Biochemist: The target is a DUF433 domain-containing protein from a Chloroflexota bacterium: MVATAVHEHRYVHEVPGVNGGYPVVRGTRTPVRSIVEIFRQLDDFDRTAAYFSHLSPEQVRDALEYYIVHPERVDEDQRLNQAAWRRLTGR

The starting nanobody, numbered sequentially, is: QVQLVESGGGLVQAGGSLKVSCAASGRTFSNYNMAWFRQAPGKEREFVSGISFLGLPLYADSVKGRFTISRDNTKNTVSLQMDSLKPEDTAVYYCAAIYSSSLSIRSPAAVDYWGQGTQVTVSS

Folding the sequences together gives this model.
């Protein structure tokens, strides 16, 4: 049985060349930023997990817990992504 | 609306223990991150410990290894067991509720509901 510790981030890592090196779910290109954004919109864990149908609920939970503990890298990713979006849309 | 009532504060000798508890009213308690903040005279309210709606405990560096937070969603309570108390732990301890989507448990600015506070005094 794999022990799941509350403070271990089994499903989140940073990989050069994937999402600019910012946190993603292991084995995917899904940014932790994206999971946080959808969770803030839906206000519901089960709906958020269902939205990311390619991820298990455990992966989604770990991404949210990762953000709660380590917000700085994800917040930086969010700021950079928002800035790029503004340039593309002329905001 | 959420109402929070703290209990369990008091006077204790240095090295002693206390347990503070917070009873929440409301049917959506499980949708809240819960936290304890404290305020000593002349200081700003500071984060002590929190427990996310998913059950992840968090601790300020100054209390790690001495304090243990827990929640019981069936009883709508959050508790803070405080061991190895020091005079610098003397403060009013406030229970706080932060809606789950906030994800910002350590900041008093994120708090949606505050309790009235319970005094903890640690004598040397």

Where does it sit?

Structural biologist: On a mostly helical surface. Its CDR2 meets target Phe39, Arg61, Leu64, Glu65 and Ile68, while CDR3 reaches Phe39, Tyr67, Ile68 and the loop residue Asp43. All structures and outcomes here are computed, not measured.

Biochemist: What does L58K+I105G do to the nanobody?

Structural biologist: Predicted affinity decreases. Leu58 in CDR2 and Ile105 in CDR3 both graze target Ile68, and the variant cannot be placed reliably. Even light hydrophobic contact may matter there.

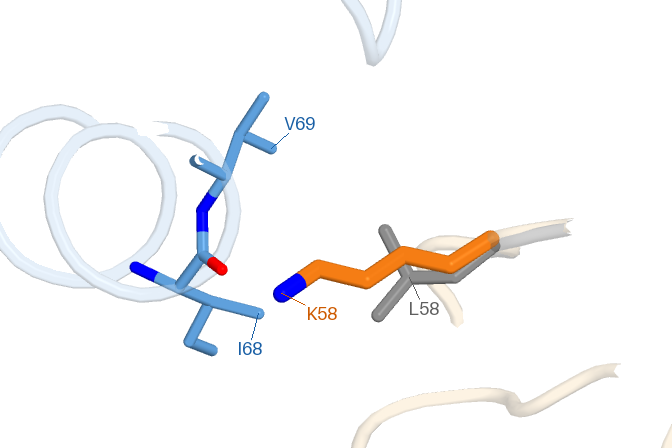
L58K overlaid on the earlier pose near Ile68 and Val69, with the old side chain gray, the new one orange and target residues blue. These views use one predicted model apiece and draw its polar contacts as dashes; the discussion ignores those that don't recur across predictions.

Biochemist: And L54M+S101T+S104R?

Structural biologist: Predicted affinity rises sharply. Met54 keeps the backbone hydrogen bond to target Arg61 and trades Phe45 for Glu65. Thr101 gives up serine's hydrogen bond to Asp43 but gains Phe39 contact and a backbone bond to Arg40. Arg104, replacing a disengaged serine, lies against Tyr67 and forms a salt bridge with Asp75. Any could contribute, and all enter the parent sequence, the baseline for the next step.

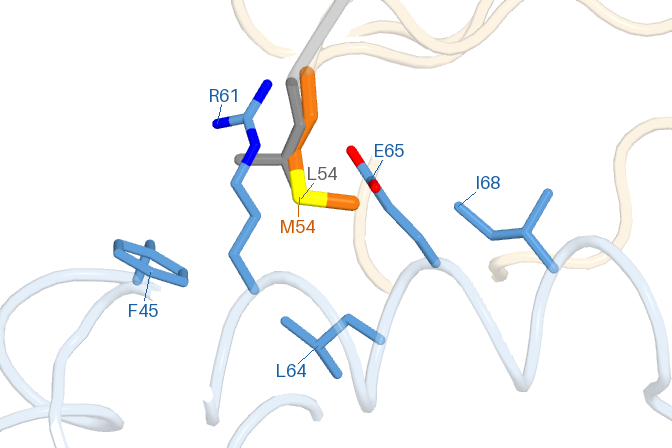
L54M with target Phe45, Arg61, Leu64 and Glu65.

Biochemist: How does L56P+R106K compare?

Structural biologist: It ranks far lower, with no dependable pose. In the parent sequence, Leu56 touches target His7, Glu65 and Ile68, and Arg106 hydrogen-bonds to Val69's backbone. Proline may distort CDR2, though this step cannot separate the edits.

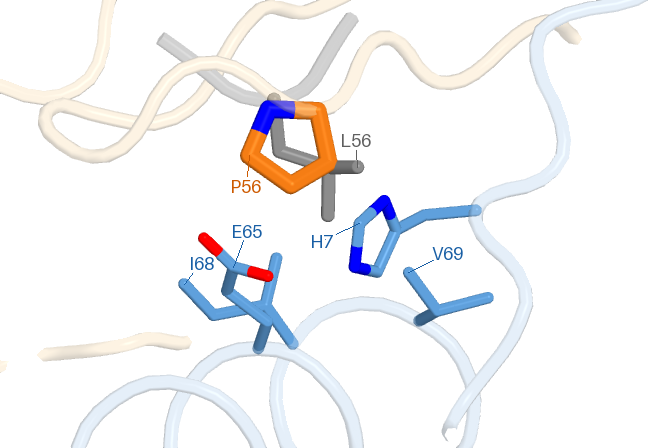
L56P with target His7, Glu65 and Ile68.

Biochemist: What about Y59E+S100D+T101E?

Structural biologist: The calculation strongly disfavors it. Position 59 stays off the target, but Asp100 and Glu101 both bring negative charge beside target Asp43, suggesting repulsion. Glu101 also loses threonine's contact with Phe39.

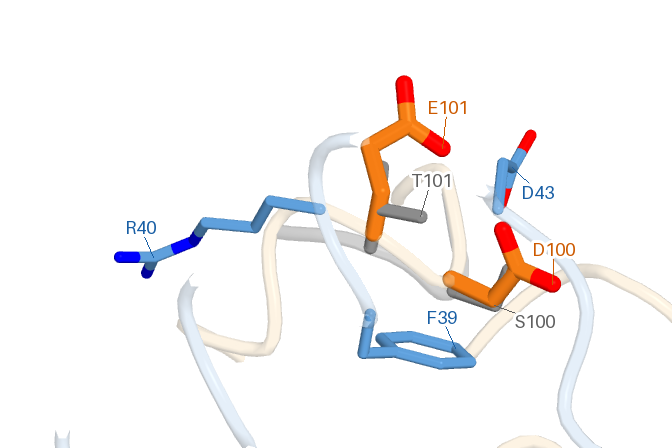
T101E and S100D with target Phe39, Arg40 and Asp43.

Biochemist: Next, L56R+P57T+L103H?

Structural biologist: It scores far below the parent sequence, and its placement is uncertain. Pro57 only brushes target Ala5, but Leu103 nestles among Val36, Phe39, Tyr67 and Ile68. Replacing both leucines with polar residues plausibly costs hydrophobic packing.

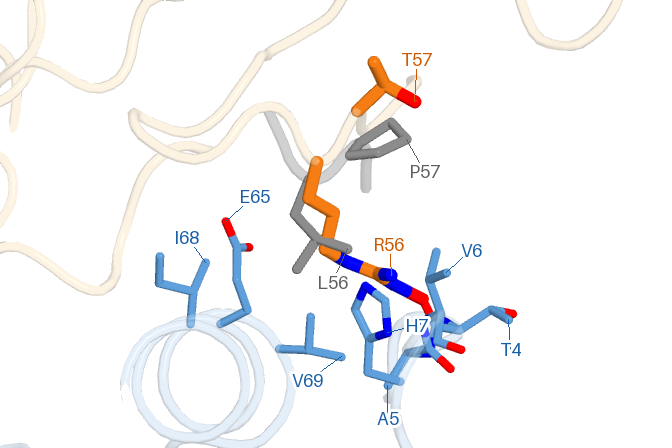
L56R and P57T with target Ala5, His7, Glu65 and Ile68.

Biochemist: And S100M+L103S+I105T?

Structural biologist: Predicted affinity falls steeply, without a trustworthy pose. Ser100 only skims target Phe39 and Asp43, whereas Leu103 and Ile105 both lean on Ile68. Small hydroxyl-bearing replacements probably cover that greasy patch poorly.

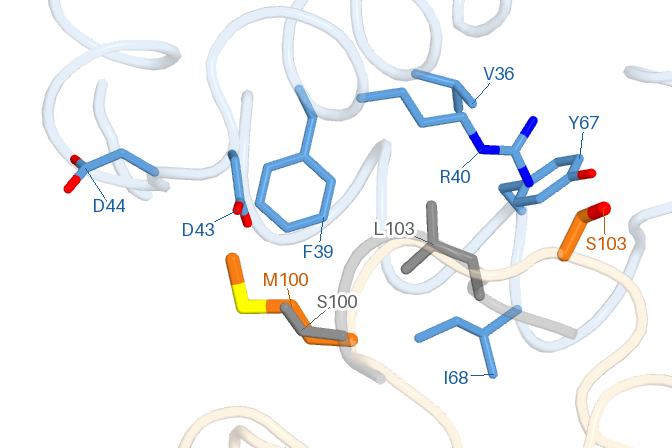
L103S and S100M overlaid on the earlier pose near target Phe39, Asp43, Tyr67 and Ile68.

Biochemist: What happens with I105V+R106K?

Structural biologist: The ranking is essentially unchanged, so the parent sequence stays. Valine still meets target Ile68, and lysine keeps the bond to Val69's backbone. Binder Arg104 gains a hydrogen bond to Tyr67 but nears the like-charged Arg40. This tolerance points to proline as the likelier problem in L56P+R106K.

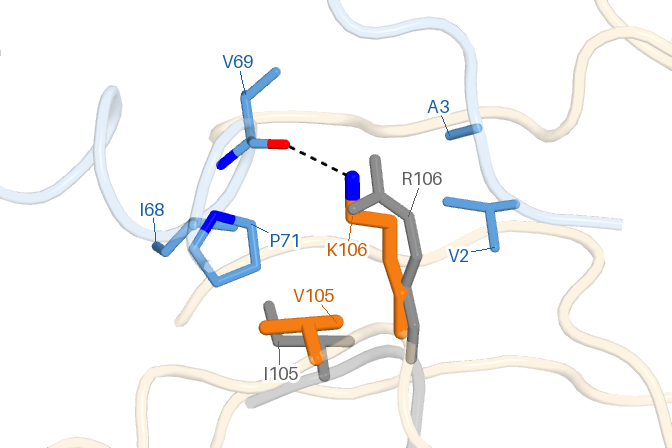
R106K and I105V with target Ile68, Val69 and Pro71.

Biochemist: And N33H+R106K?

Structural biologist: It scores about level, and neither edit is kept. His33 in CDR1 brushes target Ile68, which asparagine did not reach. Lys106 loses the Val69 bond this time, so that bond looks dispensable.

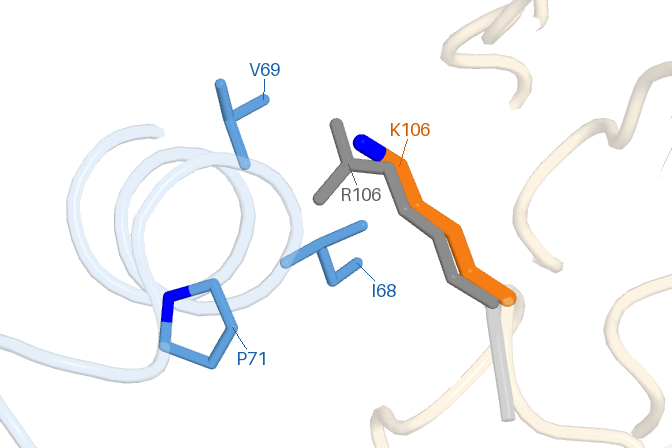
R106K with target Ile68, Val69 and Pro71.

Biochemist: How about L58R+L103M+R104Y?

Structural biologist: Predicted affinity decreases greatly, and no clear binding mode emerges. Leu58's contact with target Ile68 and Leu103's hydrophobic fit are both at stake, and tyrosine cannot reproduce Arg104's salt bridge with Asp75.

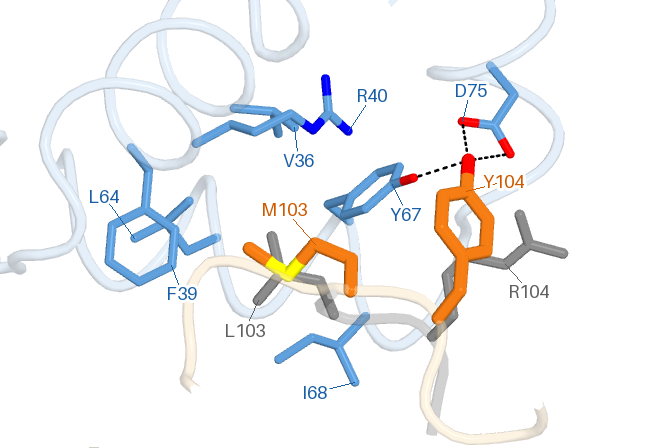
L103M and R104Y with target Phe39, Tyr67, Ile68 and Asp75.

Biochemist: What does Y99F+S102Y do?

Structural biologist: It ranks much lower. Phe99 still touches target Asp43 but lacks the hydroxyl that bonded to it, and Tyr102 loses serine's backbone bond to Arg40. The Met54 and Arg106 hydrogen bonds disappear too, suggesting a wider disturbance.

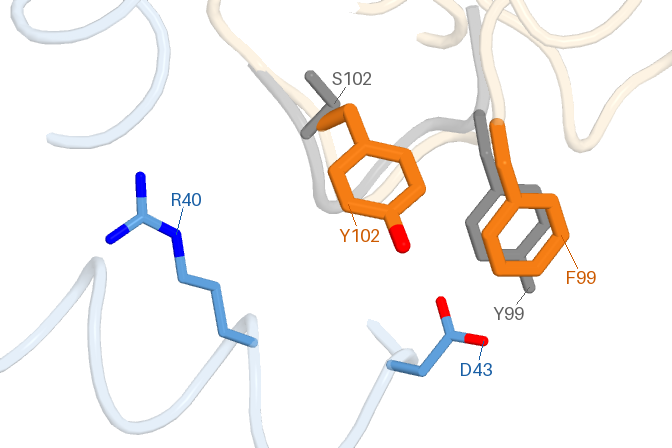
Y99F and S102Y with target Arg40 and Asp43.

Biochemist: Then M54E+L103E+I105L?

Structural biologist: It is heavily disfavored by the calculation, with the pose unresolved. One glutamate would sit by target Leu64 and the acidic Glu65, the other in Leu103's hydrophobic niche; both seem poor matches. The change at 105, beside Ile68, cannot be judged separately.

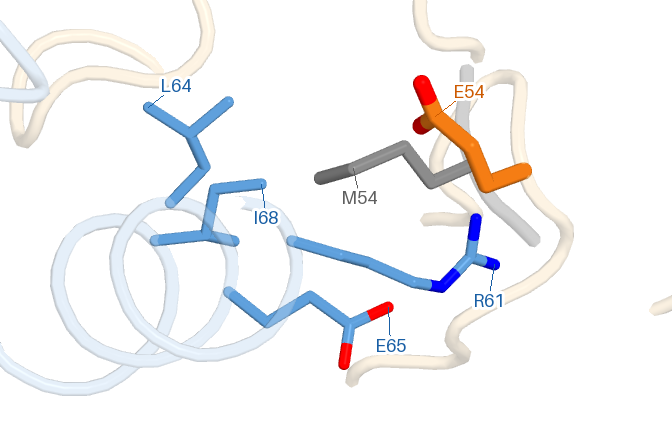
M54E overlaid on the earlier pose near target Arg61, Leu64 and Glu65.

Biochemist: And L56I+S102D?

Structural biologist: Predicted affinity falls a long way. Ile56 keeps target Glu65 but loses His7 and Ile68, and Asp102 drops the backbone bond to Arg40. Binder Ser52 picks up Ile68, but Thr101, Leu103 and Ile105 each shed a contact, so both loops appear to fit differently.

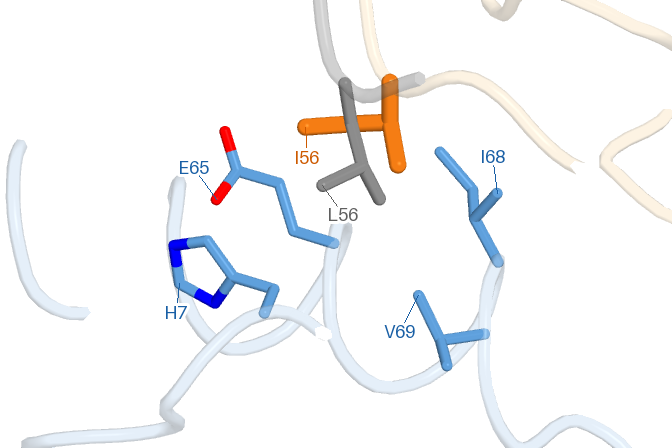
L56I with target His7, Glu65 and Ile68.

Biochemist: What about N33H+S100K?

Structural biologist: Predicted affinity increases, and both edits join the parent sequence. Where serine made only glancing contact, Lys100 rests against target Phe39, forms a salt bridge with Asp43 and hydrogen-bonds to its backbone. His33 again just brushes Ile68. Since N33H changed little alongside R106K, lysine is the likelier cause.

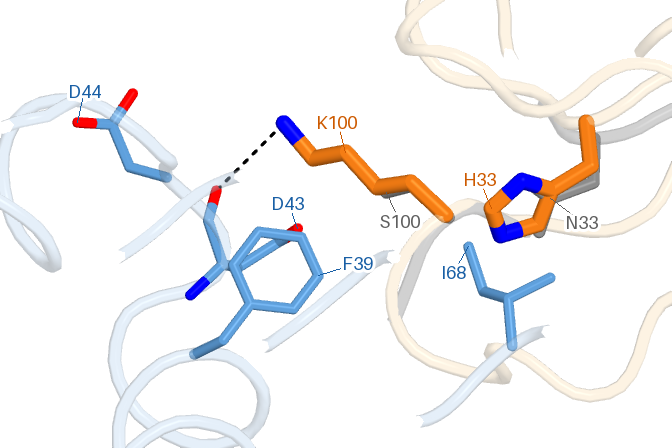
S100K and N33H with target Phe39, Asp43 and Ile68.

Biochemist: And S102Q+L103P?

Structural biologist: It ranks higher and becomes the parent sequence. The pose shifts: Pro103 keeps target Tyr67 and gains Pro71, leaving Val36, Phe39 and Ile68, while His33 settles against Ile68. Positions 101 and 102 lose their backbone bonds to Arg40, and Thr101 leaves Asp43. Proline may stiffen CDR3 usefully, but the contacts alone don't explain the gain.

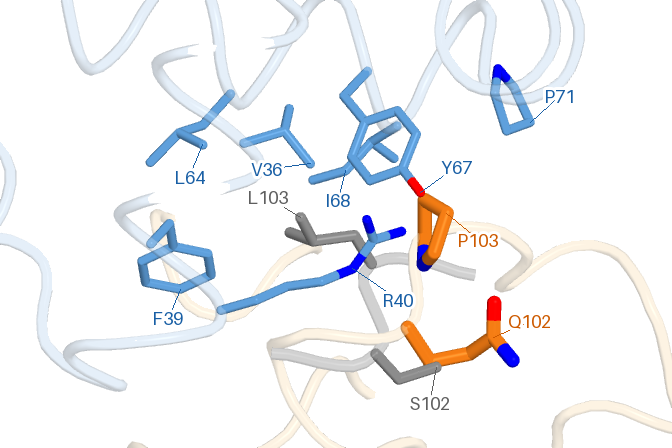
L103P and S102Q with target Phe39, Arg40, Tyr67 and Pro71.

Biochemist: How does Y99H+R104S fare?

Structural biologist: It scores well below the parent sequence and cannot be positioned with confidence. Tyr99 bonds to target Asp43, while Arg104 now lies against Pro71 and pairs with Asp75. Disturbing both acid-facing anchors is a plausible cause.

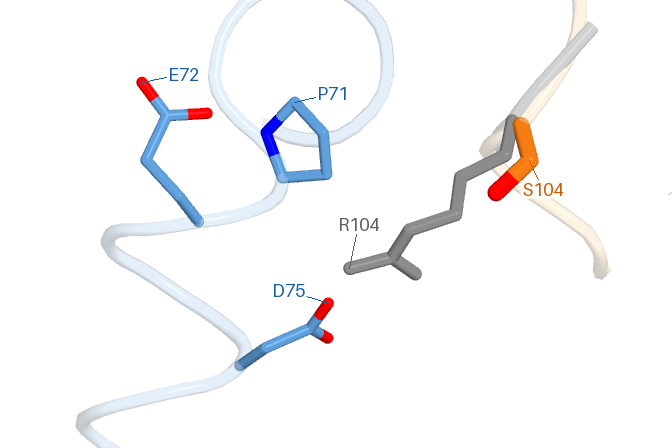
R104S with target Pro71, Glu72 and Asp75.

Biochemist: And Y99F+P103V?

Structural biologist: Predicted affinity decreases sharply, leaving the pose in doubt. The hydroxyl that bonds to target Asp43 is gone again, along with the proline ring against Tyr67 and Pro71. Either loss could be responsible.

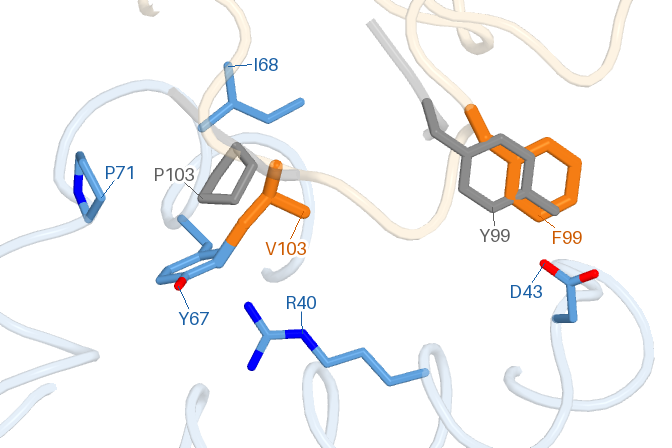
P103V and Y99F with target Asp43, Tyr67 and Pro71.

Biochemist: What about F53Y+Y99D?

Structural biologist: The calculation disfavors it by a wide margin. Tyr53 preserves phenylalanine's contact with target Phe39, but Asp99 disengages from Asp43, as might be expected of two acids. Target Ile68 gains Leu56 and Pro103 as partners and loses Ile105.

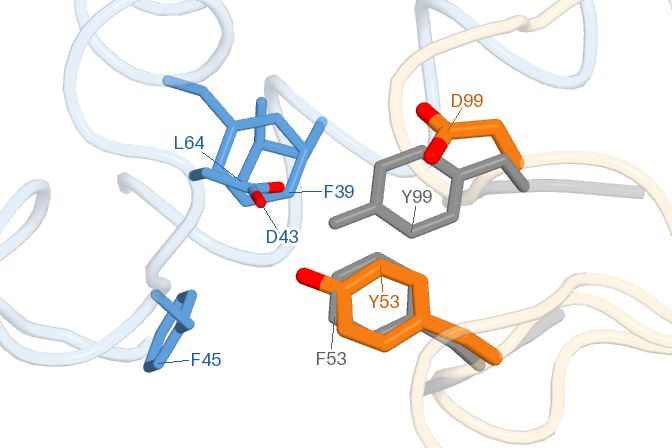
F53Y and Y99D with target Phe39 and Asp43.

Biochemist: And P103L+I105V?

Structural biologist: It ranks lower. Leu103 regains target Val36, Phe39 and Ile68 but leaves Pro71. Val105 only grazes Ile68, His33 loses it, and Met54 leaves Glu65. Valine was tolerated earlier, which suggests proline suits this pose better, despite leucine's broader contact.

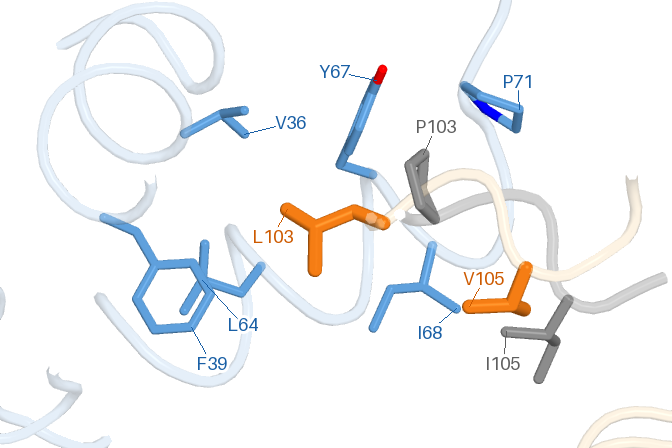
P103L and I105V with target Phe39, Tyr67, Ile68 and Pro71.

Biochemist: What does F53I+K100N do?

Structural biologist: Predicted affinity falls markedly. Both new residues still touch target Phe39, and Asn100 hydrogen-bonds to Asp43, but the salt bridge is gone. Losing the charge, the aromatic ring or both may be the reason.

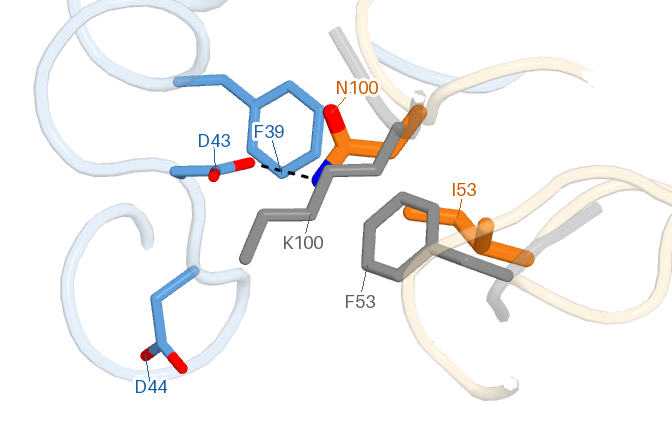
K100N and F53I with target Phe39, Asp43 and Asp44.

Biochemist: Which design comes out best overall?

Structural biologist: The one carrying N33H+L54M+S100K+S101T+S102Q+L103P+S104R, which ranks far above the start and has a confidently predicted interface: QVQLVESGGGLVQAGGSLKVSCAASGRTFSNYHMAWFRQAPGKEREFVSGISFMGLPLYADSVKGRFTISRDNTKNTVSLQMDSLKPEDTAVYYCAAIYKTQPRIRSPAAVDYWGQGTQVTVSS

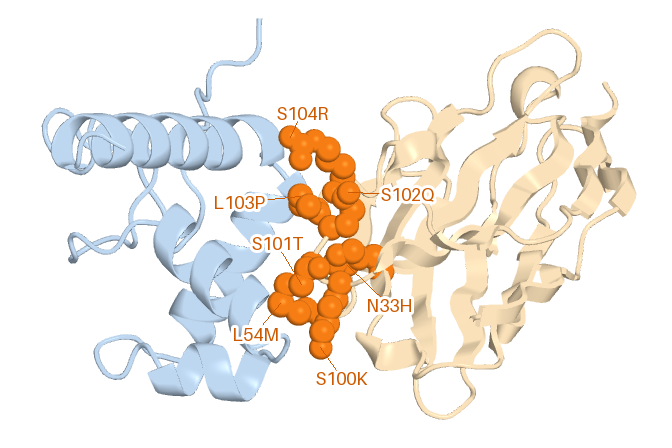
The final complex, with the target pale blue, the binder pale orange and side chains that differ from the start as orange spheres.

Biochemist: So what does this target want from a binder?

Structural biologist: The predictions favor hydrophobic cover with positive charges at two target acids. Target Asp43 takes a hydrogen bond from Tyr99 and a salt bridge from Lys100, while Asp75 pairs with Arg104. Between them, Phe39 meets the binder's Phe53 and Thr101, Ile68 meets His33, Leu58 and Ile105, and Tyr67 and Pro71 meet Pro103. In CDR2, Met54 lies along target Arg61, Leu64 and Glu65, with Leu56 also against Glu65. Binder position 106 accepts arginine or lysine.

The calculation disfavors designs that put acids near target Asp43, replace Tyr99 or Arg104, or bring charged or small polar side chains to binder positions 56, 58, 103 and 105. Because the edits came in groups, these preferences for individual residues remain inferences.